Biochemist: The target is the AMP-binding protein of Streptococcus dysgalactiae: MAIDVTSLYNRRRDNRWDRVSVGDFLERVTYSYPNKEAIVAYEGAYAYQDFARLTYQEAENAANQFANSLLATGLERGDRVLLYCDNSSEAMIAKLGIAKAGLVVVPVNTMVALDVTAHIIELTEPKFVLADAEHVSTISGLLNEKGIEINVVIPLVEKFQMIVKILRLF

The starting antibody Fv, numbered sequentially along its heavy (H:) and light (L:) chains, is: VH: EVQLVQSGAEVKKPGESLKISCRGSGYTFTSFPIGWVRQMPGKGLEWMGIIIPSKGETRYSPSFQGQVTISADKSINTAYLQWSSLKASDTAMYYCARTQLGYVIAGNLEEYWGQGTLVTVSS VL: DIQMTQSPSSLSASVGDRVTITCRASQSILLGLNWYQQKPGKTPKLLIYAALFLASGVPSRFSGSGSGTDFTLTISSLQPEDFATYYCQQRYRKPRYSFGQGTKVEIK

This is the structural model for those sequences.
């Protein structure tokens, strides 16, 4: 059964959610300006050509698809997802999708010292890791060294569409 | 190049103690777990347990908990499998392997195995 | 504990045959499954990791499929060097990365 994450964003009608989330903000802006460009990336800041220029509607659709795929894996609200990558269109969509799924993104810049990165991993104990392909070995090595078992390490930038398909297998 | 070199074959009597070794080279020893696998004569593979050398933390399969000791000395890049009192049923081939916790979807997974140590326990 | 059951226990096949070996987990292990090949007197060799992905240096005639509880190793065209015993192993939950009981592939 597919979960539609857009149903999670009616928080304005529920008193326990009296503040605007990033996902709620994106949905509201997309309603008003669906065809306006929201993400424009230069060469090297995207892996797929389709992600070079995204309208608000395209970004909303991609983020919802990513969020639904994450929820289908059995991740629970509040679970942490480590994002170990450089800035890119795919990384922005992943951050939005994680937030829309009610998960907690743990963004770690690849330029951060490895001992700081390892400390963050120990403190947050993420359930998923999304990493640029060139950094998968580094982050996997840190997880193994610290004895942290994470069932999935996925190359984000190189294989975004394959990631969505793989997540649906769960 | 990554290598795991195990200690030589052993012939023992029931009740004797034994410690076999697995020396890693060609990589940073503390960066990867070492697993131990038993194969009794004519039988399949059995996972015994795993050690995380950086922490000295060992995790045993239930059927091997309390039956063997897995340890490591990171100063000499060596993992150990140890019995305090051998039984005839401990006769088997024992492999060490440099491996990963869990599984990884992306990248090339490389797993390296030692050549095996044959342990024969007979009166 | 997660139990891994392989089928068949043994099979006979000729060079060039398509061979299929299955592995069933007692509960979902998502994609946490490895396949190994072991020839007599030799150490095991990793063939497939994460159910789907070919390990480095493994010929493309080997492939893996499945997720959850039902997994398949396929050899598209059996070669003389492929006569061996094949094992699946779950990698979903430590420390009990249990193996299946093995499938022996023999010359017909």

Structural biologist: All structures and binding outcomes here are computational estimates, and none has been measured.

Biochemist: How would binding shift if the binder took on H:p.Tyr103Thr?

Structural biologist: It would probably hardly shift, so the parent sequence stays. In CDR-H3, tyrosine rests against target Asn151, while threonine meets neighbouring Val152. The aromatic ring seems dispensable.

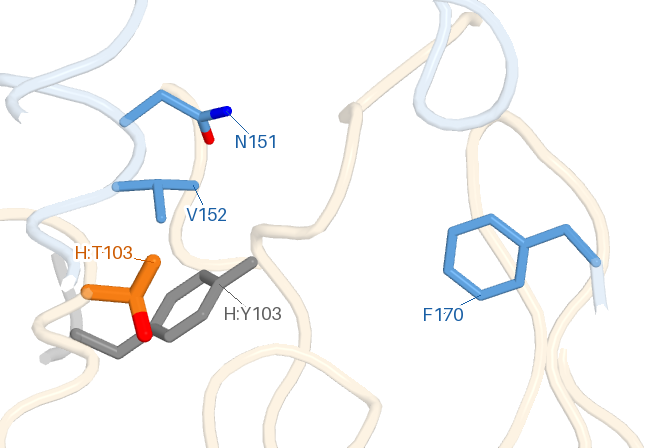
H:p.Tyr103Thr near target Asn151 and Val152, with the old side chain gray, the new one orange and target residues blue. Dashes in these pictures mark polar contacts in a single prediction; the description keeps to bonds found in a majority of the models.

Biochemist: Explain what L:p.Leu31Glu/L:p.Arg91Val does to binding.

Structural biologist: Predicted binding is about unchanged, and neither mutation is kept. L:31 in CDR-L1 trades target Phe170 for Ile166, and L:91 in CDR-L3 loses its faint contact with Glu149 and Asn151. The binder repositions, and target Glu149 gains a salt bridge to H:Arg59 but loses a hydrogen bond to L:Tyr97, changes that may offset each other.

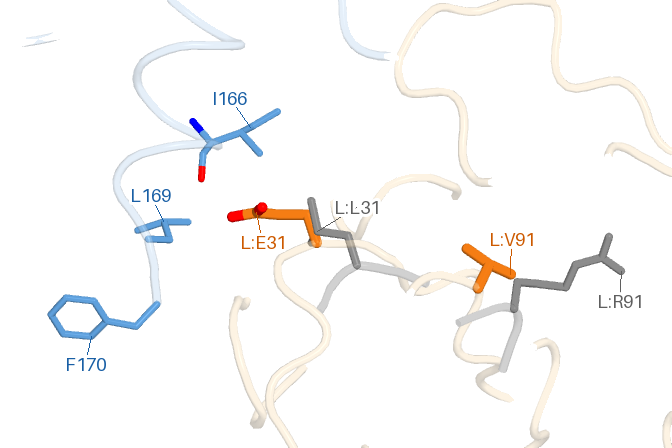
L:p.Leu31Glu/L:p.Arg91Val with target Ile166, Leu169 and Phe170.

Biochemist: Could H:p.Leu101Gln/H:p.Val104Tyr weaken the interaction?

Structural biologist: Yes, it likely does, so we drop it. In CDR-H3, H:Leu101 lies against target Gly147 and Glu149 and hydrogen-bonds to Asn144 through its backbone, while H:Val104 grazes Vall36 and Ser140. The variant has no reliable modelled placement. Either glutamine's polarity or tyrosine's bulk could be responsible.

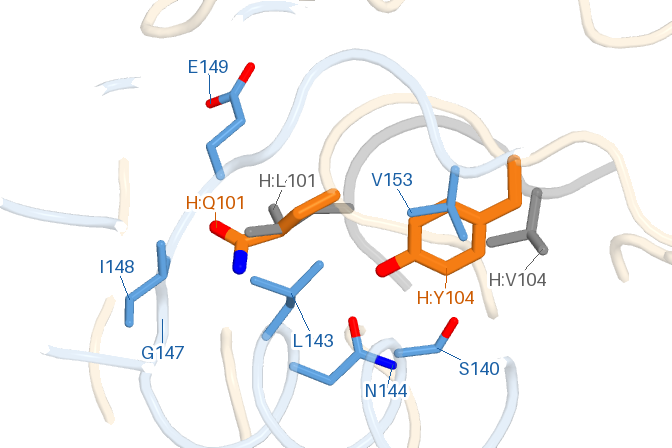
H:p.Leu101Gln/H:p.Val104Tyr with target Ser140, Asn144, Gly147 and Glu149.

Biochemist: Is H:p.Lys55Trp an upgrade?

Structural biologist: No, a predicted downgrade, which we leave behind. This CDR-H2 lysine lies along target Lys146 and hydrogen-bonds to its backbone at the end of a helix. With tryptophan, the binding arrangement becomes uncertain. A rigid ring may be unable to reach that backbone as a flexible amine does.

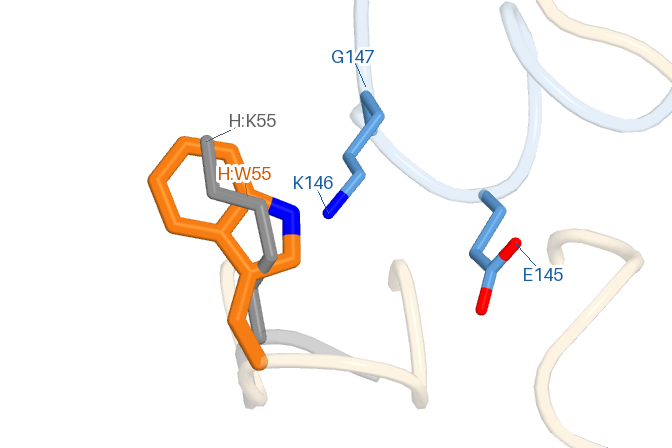
H:p.Lys55Trp laid onto the parent's pose, with target Glu145, Lys146 and Gly147.

Biochemist: Can I order H:p.Tyr103Asn/L:p.Gly32Ser without worrying about losing binding?

Structural biologist: Going by the predictions, yes: binding should improve, and this becomes the parent sequence. Where tyrosine simply leaned on target Asn151, H:Asn103 forms backbone-to-backbone hydrogen bonds with Asn151 and Val153, at the edge of a strand. In CDR-L1, serine supplies a hydroxyl that glycine lacks and bonds to the target's Asn151 backbone.

Elsewhere, H:Ser31 and H:Gln100 gain hydrogen bonds to target Asn144, and H:Arg59 a salt bridge to Glu149. Satisfying the strand's backbone plausibly helps, though the two mutations' contributions cannot be separated.

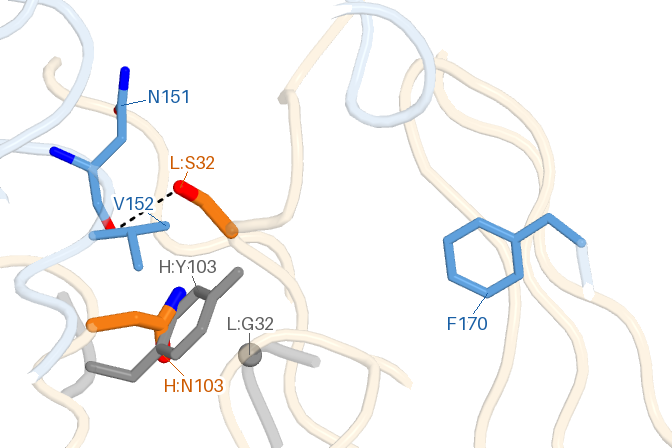
H:p.Tyr103Asn/L:p.Gly32Ser with target Asn151 and Val152.

Biochemist: What shift would H:p.Asn103Arg bring?

Structural biologist: Binding would likely weaken sharply, so asparagine stays. Its backbone pairing with target Asn151 and Val153 gives way to a complex that cannot be modelled with confidence. Since tyrosine is accommodated here, arginine's charge is a likelier problem than size alone.

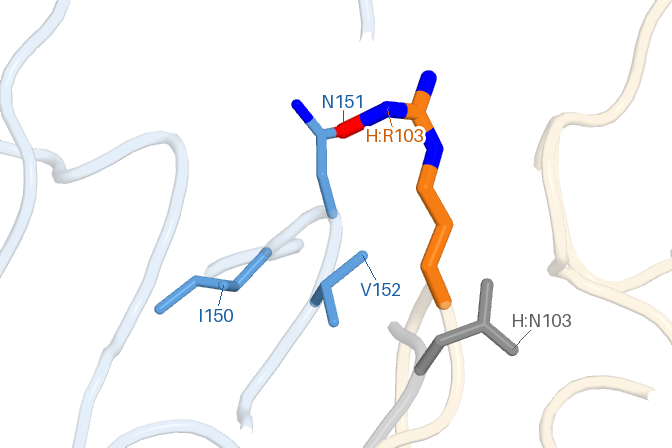
H:p.Asn103Arg with target Ile150, Asn151 and Val152.

Biochemist: Explain the effect of H:p.Ile105Leu/L:p.Ser28Tyr.

Structural biologist: It impairs predicted binding and is not retained. H:105 in CDR-H3 keeps its backbone bond to target Val153 and its contact with Val152, but swaps Pro155 for Val153 and Ile154. In CDR-L1, serine only skims target Gly74, whereas tyrosine bonds to the backbone of Ala72 and Thr73. Those gains may come at a price: L:Leu30 leaves target Leu75 and Lys127, and H:Ser31 loses its bond to Asn144.

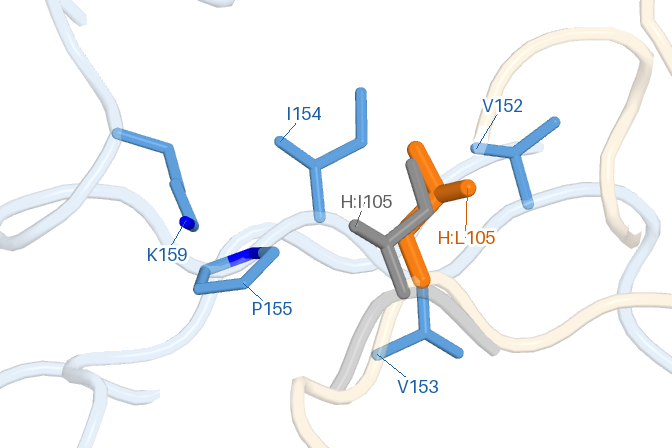
H:p.Ile105Leu with target Val152, Val153, Ile154 and Pro155.

Biochemist: Could L:p.Arg93Phe weaken the interaction?

Structural biologist: Yes, it likely weakens it, so arginine stays. Although near the positive target Lys127, this CDR-L3 arginine hydrogen-bonds to the Pro126 backbone and contacts Glu149. Phenylalanine finds no lasting partner, and two heavy-chain bonds to target Asn144 also disappear. The polar contacts apparently outweigh any repulsion.

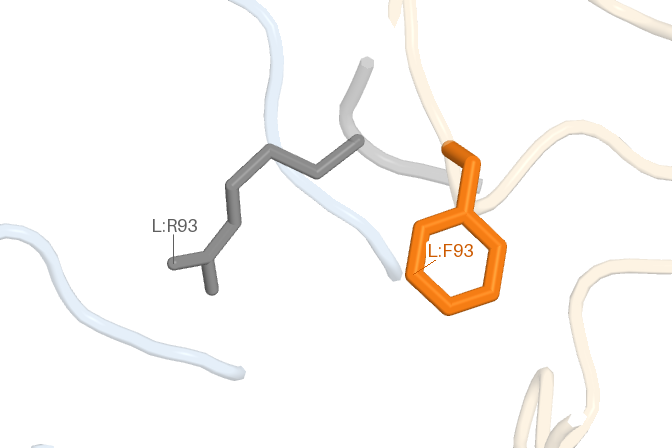
L:p.Arg93Phe with the old binder laid onto the new pose and no target residue close enough to draw.

Biochemist: Is L:p.Tyr92Asn an upgrade?

Structural biologist: Yes, a predicted upgrade, and our new parent sequence. The CDR-L3 tyrosine hydrogen-bonds to target Lys127 and sits against Asn151. Asparagine bonds directly to Asn151, and L:Arg93 gains contact there too. A short amide, able to donate and accept hydrogen bonds, seems to suit this polar spot better than a ring.

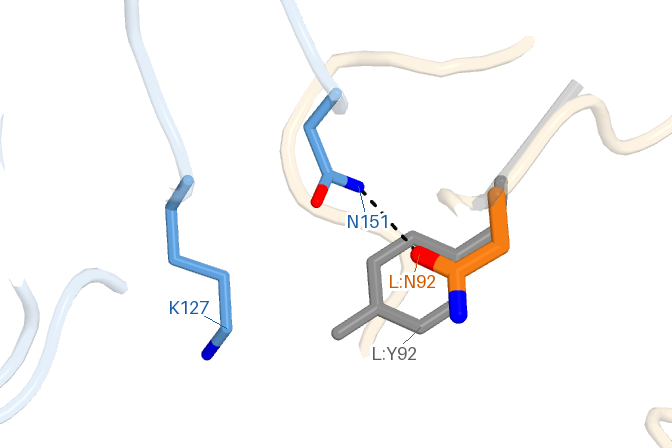
L:p.Tyr92Asn with target Lys127 and Asn151.

Biochemist: Can I order L:p.Leu30Ile without risking binding?

Structural biologist: No, binding likely drops, so we keep leucine. This CDR-L1 residue nestles among target Gly74, Leu75, Lys127, Phe128 and Asn151. Isoleucine gains Thr73 but loses Gly74 and Asn151, and H:Gln100 loses its bonds to target Ser140 and Asn144. The cost may lie in those heavy-chain losses more than in the local fit.

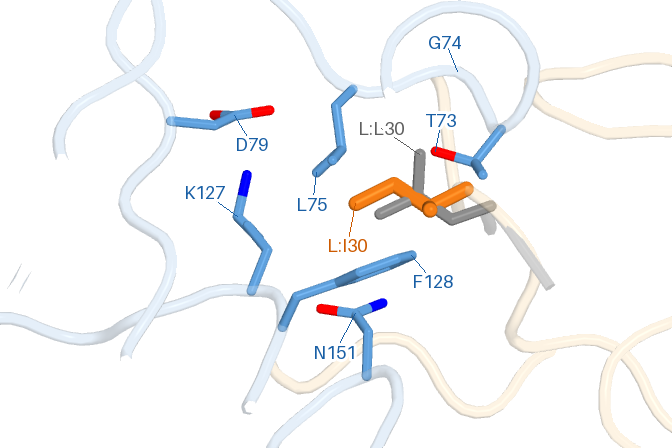
L:p.Leu30Ile with target Thr73, Gly74, Leu75, Lys127, Phe128 and Asn151.

Biochemist: How would binding shift with H:p.Gly102Ala?

Structural biologist: It would likely weaken, and glycine stays. In CDR-H3, glycine just brushes target Leu143 and Ile150. Alanine makes firmer contact with Ile150, but H:Gln100 loses target Ser140 and H:Leu101 loses Leu143. The added methyl may nudge its neighbours out of place in this version of the loop.

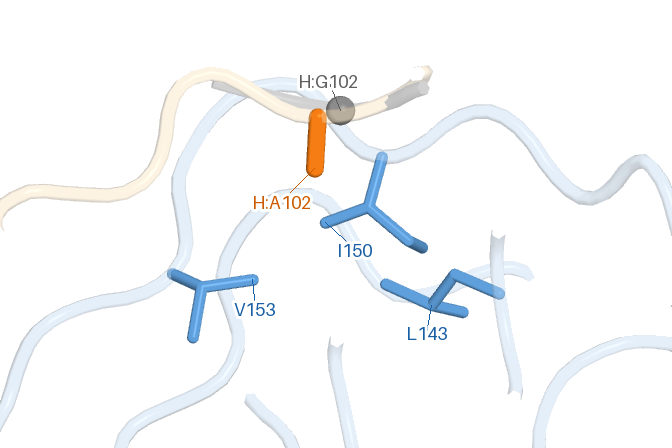
H:p.Gly102Ala with target Leu143, Ile150 and Val153.

Biochemist: Explain what H:p.Gln100Asn/H:p.Ile105Val/L:p.Leu31Ile does.

Structural biologist: It enhances predicted binding, and all three mutations enter the parent sequence. H:Asn100 in CDR-H3 still bonds to target Asn144, and now reaches the Ser140 side chain where glutamine bonded to its backbone. H:Val105 keeps the backbone bond to target Val153 and the Pro155 contact, exchanging Val152 for Ile154 and Lys159.

L:Ile31 adds target Phe128 and Val152 to leucine's Thr73 contact, and H:Ser31 gains a bond to Glu145. A closer fit to the hydrophobic strands is plausible, but no single mutation can take the credit.

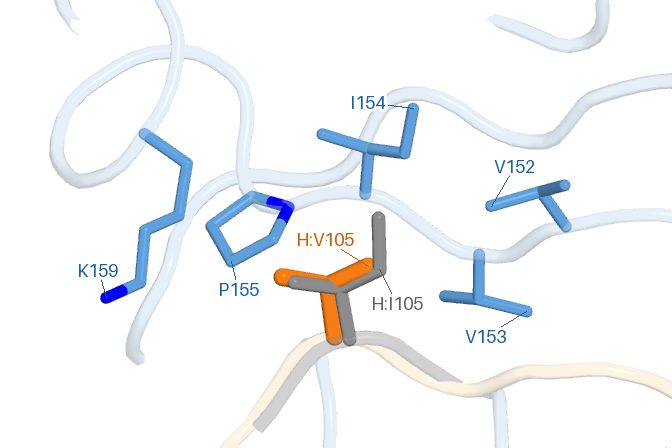
H:p.Ile105Val with target Val152, Val153, Ile154, Pro155 and Lys159.

Biochemist: Could H:p.Ser31Gly/H:p.Asn103Phe/H:p.Val104Phe weaken the interaction?

Structural biologist: Yes, it likely weakens it greatly, so we discard it. Glycine in CDR-H1 forfeits serine's bonds to target Asn144 and Glu145. H:Phe103 keeps the backbone pairing with target Val153 but loses it with Asn151, while H:Phe104 meets the same Ser140 and Val153 as valine. L:Phe53 also leaves target Met162. Lost hydrogen bonds and added bulk could both contribute.

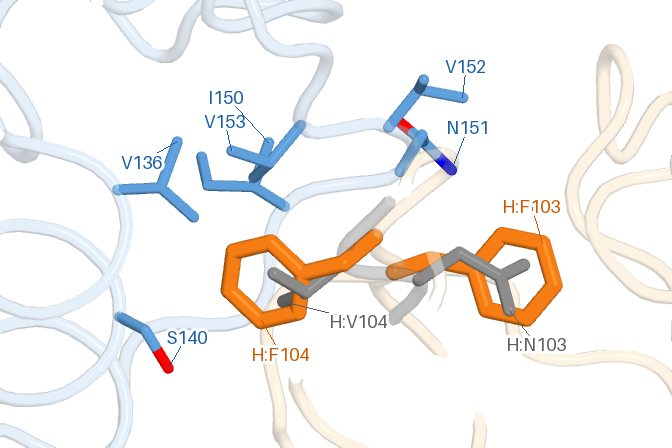
H:p.Asn103Phe/H:p.Val104Phe with target Ser140, Asn151 and Val153.

Biochemist: Is L:p.Leu30Ile an upgrade on the current parent sequence?

Structural biologist: No, more of a predicted sidegrade, so leucine remains. Isoleucine again trades target Asn151 for Thr73, but now keeps Gly74, and H:Asn100 holds its bonds. The same mutation's effect appears to depend on the surrounding sequence.

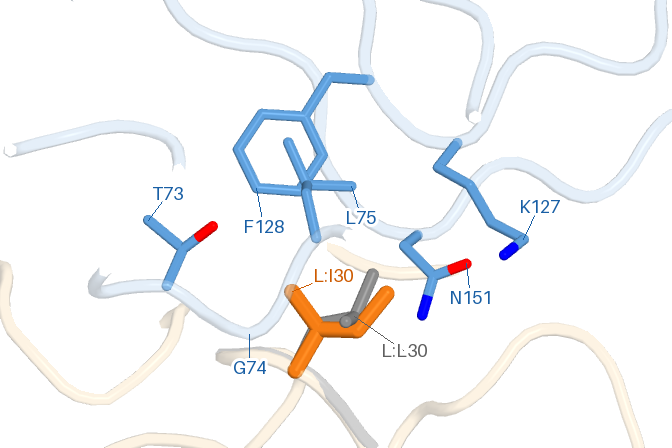
L:p.Leu30Ile with target Thr73, Gly74, Leu75, Lys127, Phe128 and Asn151.

Biochemist: Can I order L:p.Ser32Tyr without losing binding?

Structural biologist: No, binding likely drops steeply, and serine stays. Serine hydrogen-bonds to both the backbone and side chain of target Asn151, whereas tyrosine only presses against that residue. The binder shifts, and H:Asn100 and H:Val104 both lose target Ser140. There is probably too little room for a ring.

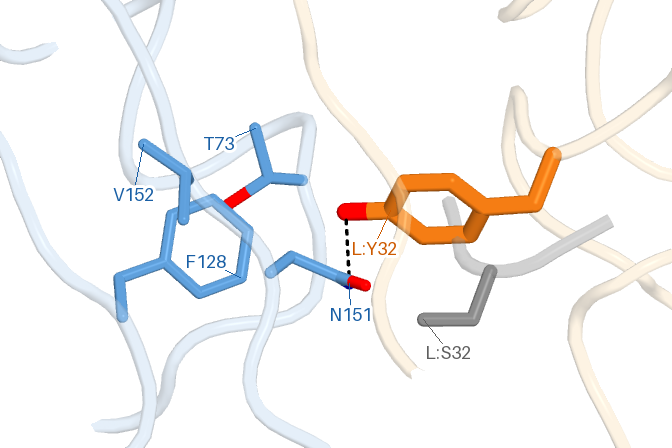
L:p.Ser32Tyr with target Thr73, Phe128, Asn151 and Val152.

Biochemist: How would binding shift with H:p.Gly102Ala/H:p.Asn103Met/L:p.Leu52Ser?

Structural biologist: Probably very little, so the parent sequence stands. H:Ala102 again contacts target Ile150, and H:Met103 preserves the backbone pairing with Asn151 and Val153, suggesting that this pairing matters more than asparagine's amide. L:52 in CDR-L2 stays marginal, moving from target Ile166 to Leu169 and Phe170. Gains, such as L:Phe53 meeting target Ile166, may balance losses, such as H:Val104 leaving Ser140 and Val153.

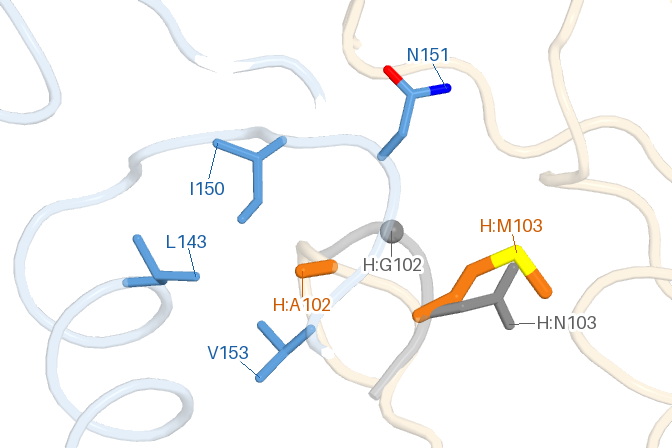
H:p.Gly102Ala/H:p.Asn103Met with target Leu143, Ile150, Asn151 and Val153.

Biochemist: Which design comes out best overall?

Structural biologist: The one carrying H:p.Gln100Asn/H:p.Tyr103Asn/H:p.Ile105Val/L:p.Leu31Ile/L:p.Gly32Ser/L:p.Tyr92Asn. It is predicted to bind far better than the start, with a confidently modelled interface.

Its sequence is: VH: EVQLVQSGAEVKKPGESLKISCRGSGYTFTSFPIGWVRQMPGKGLEWMGIIIPSKGETRYSPSFQGQVTISADKSINTAYLQWSSLKASDTAMYYCARTNLGNVVAGNLEEYWGQGTLVTVSS VL: DIQMTQSPSSLSASVGDRVTITCRASQSILISLNWYQQKPGKTPKLLIYAALFLASGVPSRFSGSGSGTDFTLTISSLQPEDFATYYCQQRNRKPRYSFGQGTKVEIK

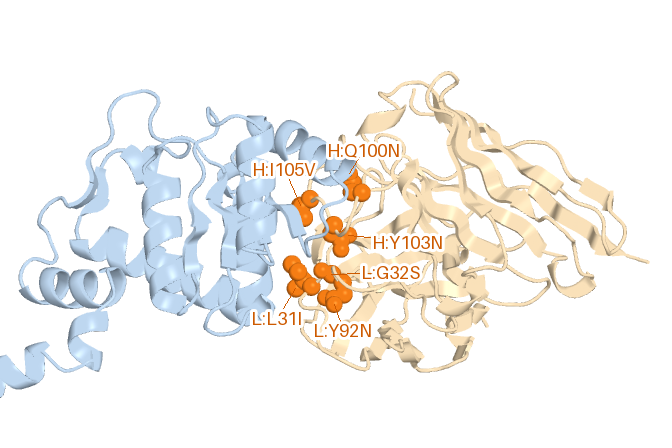
The whole final complex, with the target pale blue, the binder pale orange and side chains that differ from the start as orange spheres.

Biochemist: What does this target want from a binder?

Structural biologist: The predictions favor a CDR-H3 that pairs its backbone with target Asn151 and Val153, through H:Asn103 and H:Val105. They favor small polar side chains at L:32 and L:92 for target Asn151, and at H:31 and H:100 for the helix bearing Ser140, Asn144 and Glu145.

Aliphatic residues suit H:101, H:104 and H:105, as well as L:30 and L:31 around target Phe128. Long basic side chains at H:55, H:59 and L:93 reach the target's backbone, and H:Arg59 also pairs with Glu149.

The predictions argue against rings at H:55, L:32 and L:93, against arginine at H:103, and more tentatively against bulk at H:104. They also discourage gaining a local contact at the expense of hydrogen bonds elsewhere.